# Reshaping a nanobody against cold shock-like protein CspA

A tyrosine in a loop offers a broad aromatic ring for a binder to lean on, at a site that also includes several asparagines and a short helix. The target is cold shock-like protein CspA from a Rickettsiales endosymbiont of Stachyamoeba lipophora, and the binder is a 119-residue nanobody. All structures and binding outcomes here are computed predictions, not measurements.

Target sequence: MLQGKIKWFNYNKGYGFVQPDNGDKDVFVHISALEKAGINVNDGDLVSYELSTQKGRTSAVNLKKLD

Starting nanobody: QVQLVESGGGLVQAGGTLKLSCAASGSISNIFVRAWYRQAPGKQRELVASIYRNGTTIYADSVKGRFTISKDNAENTLYLRMNSLKPEDTAVYYCKANVKLGGRYYQYWGQGTQVTVSS

Numbering runs sequentially along each chain, with no antibody scheme.

At the start, the binder's Y37, L47 and Y52 gather around E35 on the target's helix. Binder F32 and Y105 rest against target Y11, while R104, Y105 and Q107 in CDR3 follow the target loop from G38 to N42. Each trial alters the best design so far, called the template.

## Y52I, N98S and R104Q

Is the variant with Y52I, N98S and R104Q predicted to bind more strongly? No, it appears comparable, so the template stays.

Isoleucine at CDR2 position 52 gives up tyrosine's hydrogen bond to target E35. In CDR3, Q104 only grazes target N42, and position 98 remains peripheral. The binder shifts, and its Y37 leaves target G38 while its I58 meets target S32, a gain that may offset some losses.

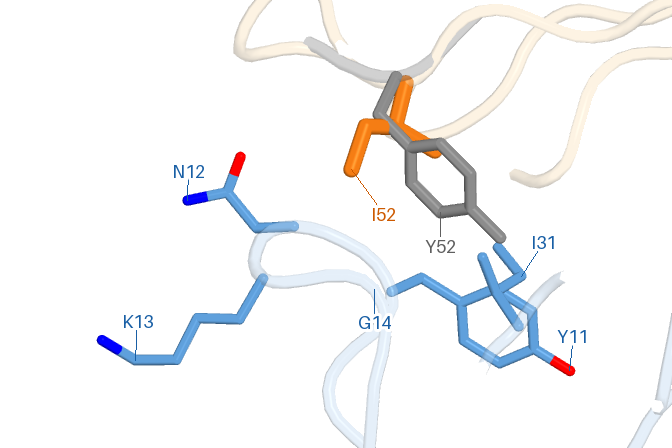
Y52I near target Y11, N12 and I31, with the old binder laid onto the new pose (old side chain gray, new orange, target blue). Each close-up shows one of several predicted models, with close polar atoms joined by dashes; the description keeps to bonds found in a majority of the models.

## Y105H

Is any binding benefit expected from Y105H? None. It is a large predicted liability.

This CDR3 tyrosine lies against target Y11 and N42 and hydrogen-bonds to Y11's backbone. With histidine, no reliable pose emerges. The shorter, more polar side chain probably cannot reproduce that reach and packing.

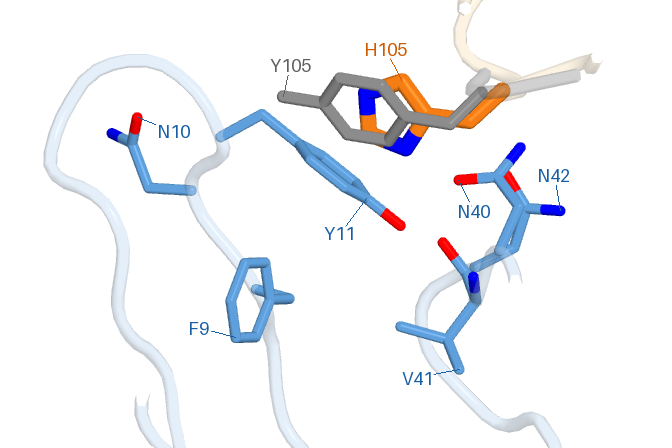
Y105H with target Y11, N40 and N42.

## F32Y, S50T and R104K

Are F32Y, S50T and R104K together favourable or unfavourable for binding? Unfavourable, by prediction.

The template's F32, in CDR1, touches target Y11, its S50 skims target E35, and its R104 meets target N42. All three swaps are conservative, yet the variant cannot be placed with confidence, and no single change can be blamed.

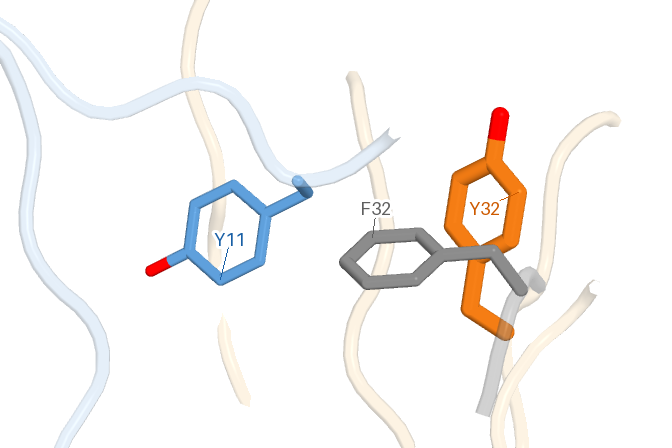
F32Y beside target Y11.

## F32S and Y106I

Would F32S and Y106I make the nanobody bind any differently? Yes, it is expected to bind more weakly.

Serine removes the ring that meets target Y11, and isoleucine replaces a CDR3 tyrosine that hardly reaches target N40. The resulting pose is too uncertain to explain the loss.

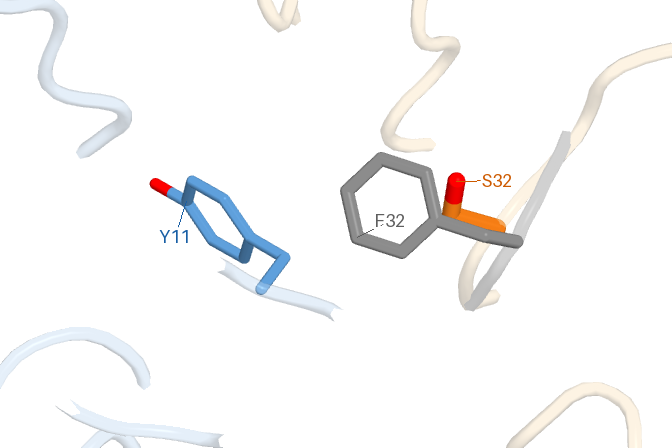
F32S near target Y11, with the variant laid onto the earlier pose.

## F32I and N54S

Does the variant with F32I and N54S bind less well than the template? Yes, its predicted binding is weaker.

A branched side chain replaces the flat ring beside target Y11, while binder N54 has no consistent contact to lose. Without a dependable pose, the cause stays open.

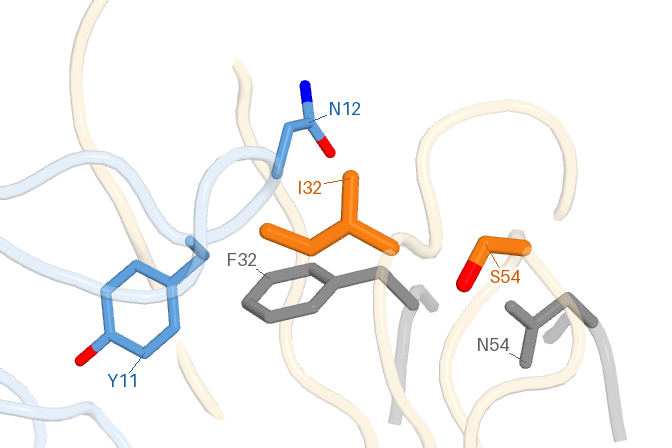
F32I and N54S with target Y11 and N12.

## F32G and R53N

Are F32G and R53N predicted to strengthen binding? Yes, greatly, and this variant becomes the template.

Glycine gives up most of position 32's contact with target Y11, but neighbouring binder V33 now settles against target Y11 and E35. In CDR2, N53 hydrogen-bonds to target N12, where arginine had no steady partner. Binder L47 also gains target K36, although Y52 loses its hydrogen bond to target E35 and Y105 its packing on target N42.

Removing the side chain may let CDR1 sit closer, and asparagine's amide is a natural partner for another amide. The trial does not separate these effects.

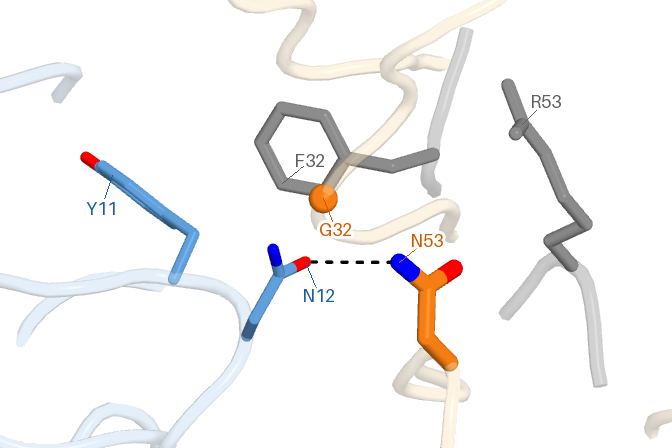
F32G and R53N with target Y11 and N12.

## R104F

Does R104F bring any binding benefit? None. It is predicted to do serious harm.

The binder's arginine lies along target N42, and phenylalanine leaves no convincing pose. A rigid, uncharged ring probably suits this polar patch poorly.

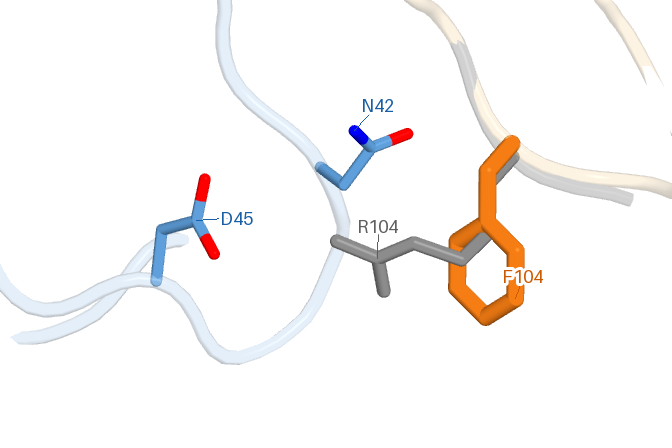
R104F with target N42 and D45.

## Q107M

Is Q107M favourable or unfavourable for binding? Favourable in the prediction, and it joins the template.

By now the binder's glutamine only rests against target N40, without the hydrogen bonds it made at the start. Methionine keeps that contact, and elsewhere binder N53 gains packing against target N12. A flexible, nonpolar side chain may fit better than an amide with no partner.

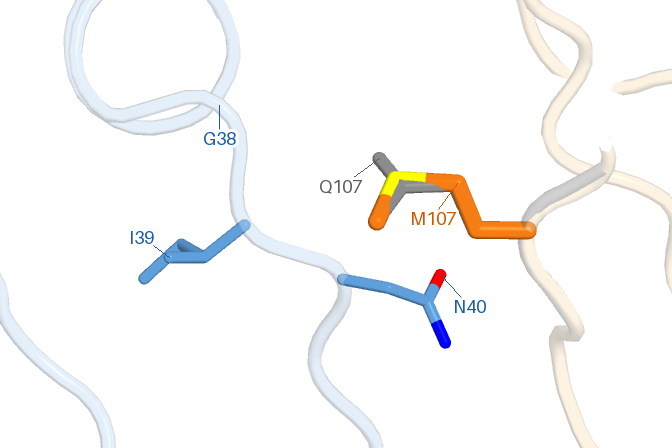
Q107M with target G38, I39 and N40.

## S50M, I58Y and Y106F

Would S50M, I58Y and Y106F alter binding? Yes, modelled binding is much weaker.

In the template's CDR2, S50 now hydrogen-bonds to target E35 and I58 touches target S32. Methionine cannot donate that bond and meets target I31 instead, while Y58 finds no lasting contact. Position 106 still just brushes target N40. Binder Y37 gains a hydrogen bond to target E35, apparently too little to make up for packing lost by binder V33, Y37 and L47.

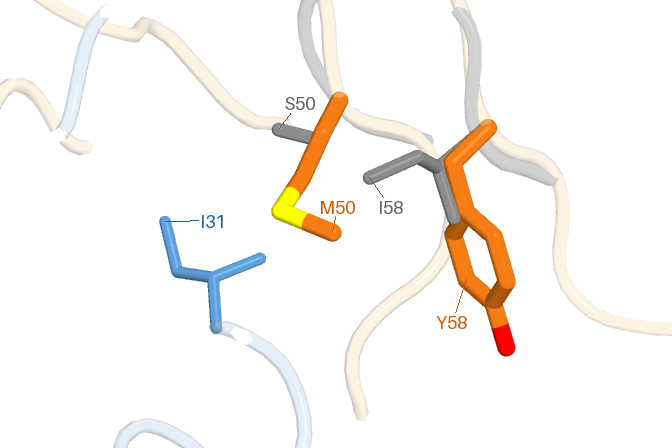
S50M and I58Y near target I31, with the old binder laid onto the new pose.

## Y52D, I58R and Y106P

Do Y52D, I58R and Y106P leave the nanobody binding less well? Yes, far less well, as computed.

Charges replace side chains that pack against target G14, I31 and S32, and proline may distort CDR3 beside the backbone hydrogen bonds of binder Y105. Any of these could matter, but there is no trustworthy pose to inspect.

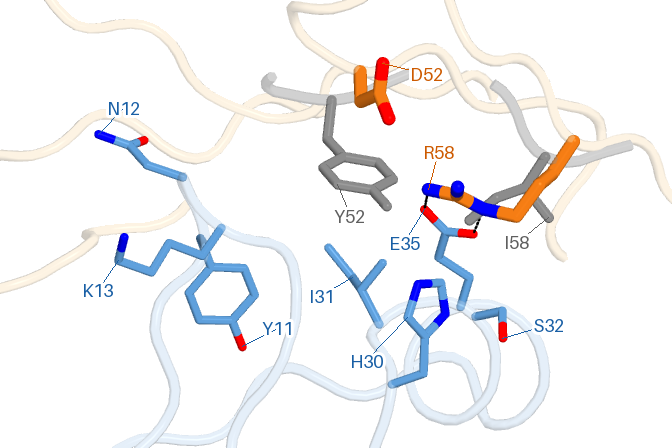
Y52D and I58R with target I31, S32 and E35.

## Y52F, T56G and I58L

Is the variant with Y52F, T56G and I58L predicted to bind more strongly? Yes, and all three changes are carried forward.

The ring at binder position 52 keeps target I31 and trades target G14 for S32. Its hydroxyl, no longer bonded to target E35, may have been dispensable. Binder L58 reaches target K36 as well as S32, and N53 again hydrogen-bonds to target N12. Position 56 has no regular contact before or after. Better packing along the helix is a plausible explanation, though the credit belongs to the set.

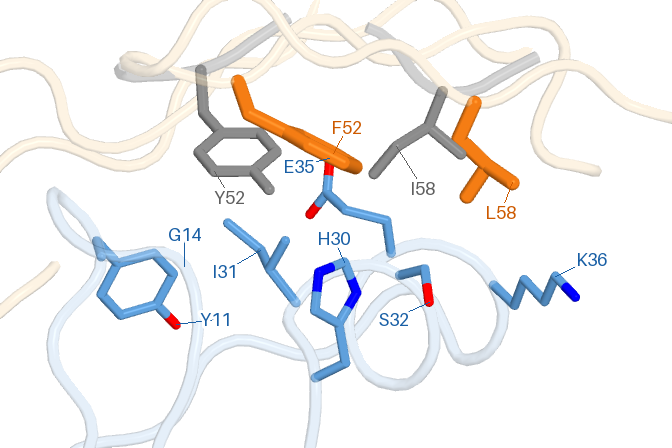
Y52F and I58L with target I31, S32 and K36.

## N30R, S50Y and F52T

Is there any binding benefit from N30R, S50Y and F52T? None. Together they carry a heavy predicted cost.

Binder Y50 spreads over target I31, S32 and E35 but lacks serine's hydrogen bond, while T52 scarcely reaches the target. Position 30 stays out of steady contact. New hydrogen bonds form elsewhere, but the one from binder N53 to target N12 disappears. A ring at position 50 seems no substitute for one at 52.

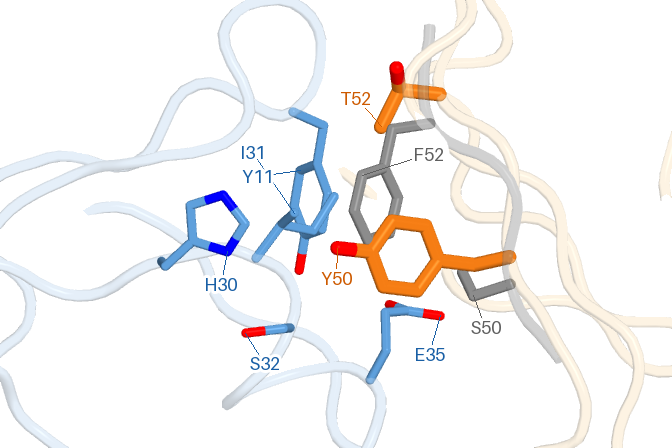
S50Y and F52T with target I31, S32 and E35.

## S50K, F52M and Y106W

Do S50K, F52M and Y106W help or hurt binding? They are predicted to hurt it badly.

Lysine might seem a good partner for target E35, but it may be too long for the space serine occupies. The binder also loses its ring against target I31 and S32 and gains bulk in CDR3. No clear pose emerges to distinguish these explanations.

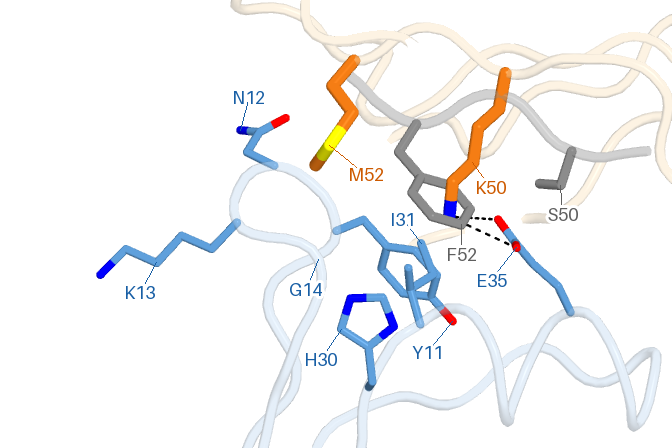
F52M and S50K with target Y11, I31 and E35.

## V33I and G103K

Would V33I and G103K make a difference to binding? Yes, it is expected to be far weaker.

Binder V33 touches target Y11, I31 and E35, and isoleucine keeps only the last two. In CDR3, lysine gains just a glancing contact with target N42. Either the lost packing or the loss of glycine's flexibility could be responsible.

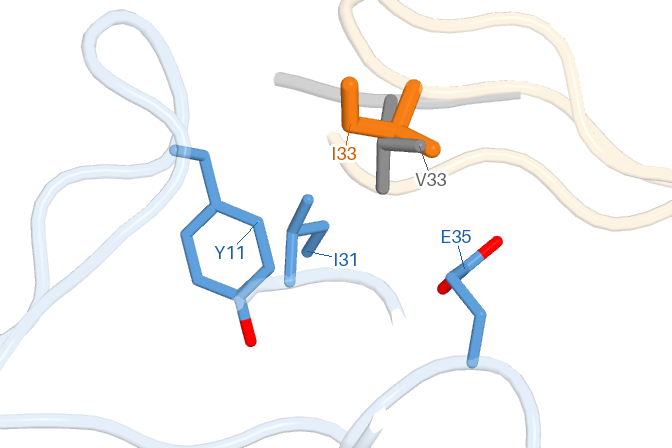
V33I with target Y11, I31 and E35.

## S50T and R104K

Does the variant with S50T and R104K bind less well? Yes, the predicted drop is large.

Threonine retains the hydrogen bond and packing with target E35, and lysine still lies against target N42. The contacts do not explain this result.

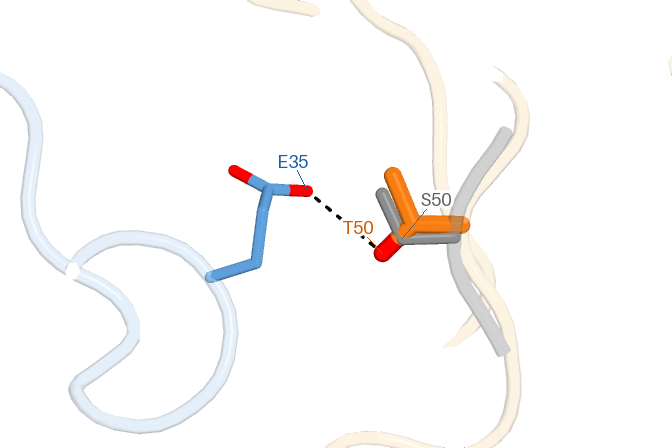
S50T beside target E35.

## A35V

Is A35V predicted to strengthen binding? No, it appears to weaken it greatly.

At this CDR1 position, both alanine and valine only skim target E35. Nearby, however, binder V33, Y37 and L47 lose packing on target E35, G38 and K36 respectively, while L58 gains target H30. The extra bulk probably nudges the surfaces out of register.

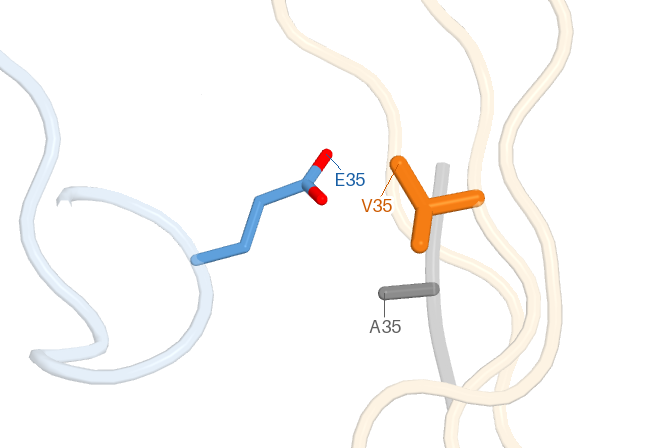
Binder A35V beside target E35.

## What this target wants

The best design carries F32G, Y52F, R53N, T56G, I58L and Q107M. It is predicted to bind far better than the start, with a confidently modelled interface.

Final nanobody: QVQLVESGGGLVQAGGTLKLSCAASGSISNIGVRAWYRQAPGKQRELVASIFNNGGTLYADSVKGRFTISKDNAENTLYLRMNSLKPEDTAVYYCKANVKLGGRYYMYWGQGTQVTVSS

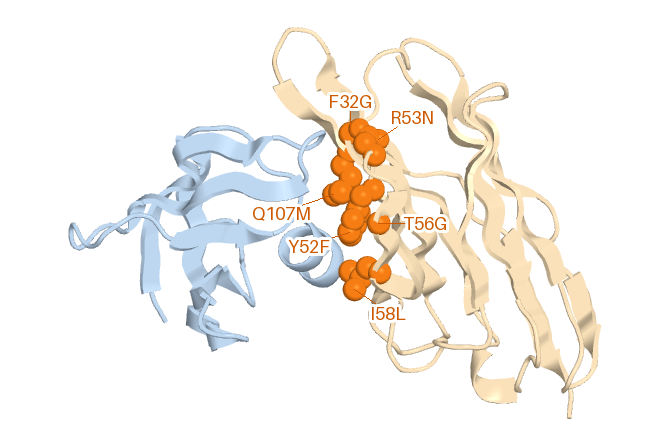
The final complex, with the target pale blue, the binder pale orange and changed side chains as orange spheres.

The predictions favour a close fit around target E35, with a hydrogen bond from binder S50, a salt bridge from K96, packing from V33 and L47, and a hydrogen bond from Y37 to the glutamate's backbone. Along the same helix, target I31, S32 and K36 suit the binder's hydrophobic F52 and L58.

At the target's loops, they favour binder V33, N98 and Y105 against target Y11, and the combination of glycine at binder position 32 with an asparagine at 53 that reaches target N12. In CDR3, arginine at 104, tyrosine at 105 and methionine at 107 line target I39, N40 and N42.

The clearest changes to avoid are A35V, R104F and Y105H, each a large predicted loss alone. Every variant that enlarges binder S50 or replaces Y106 also fares worse, though always alongside other changes, so keeping both is the cautious choice.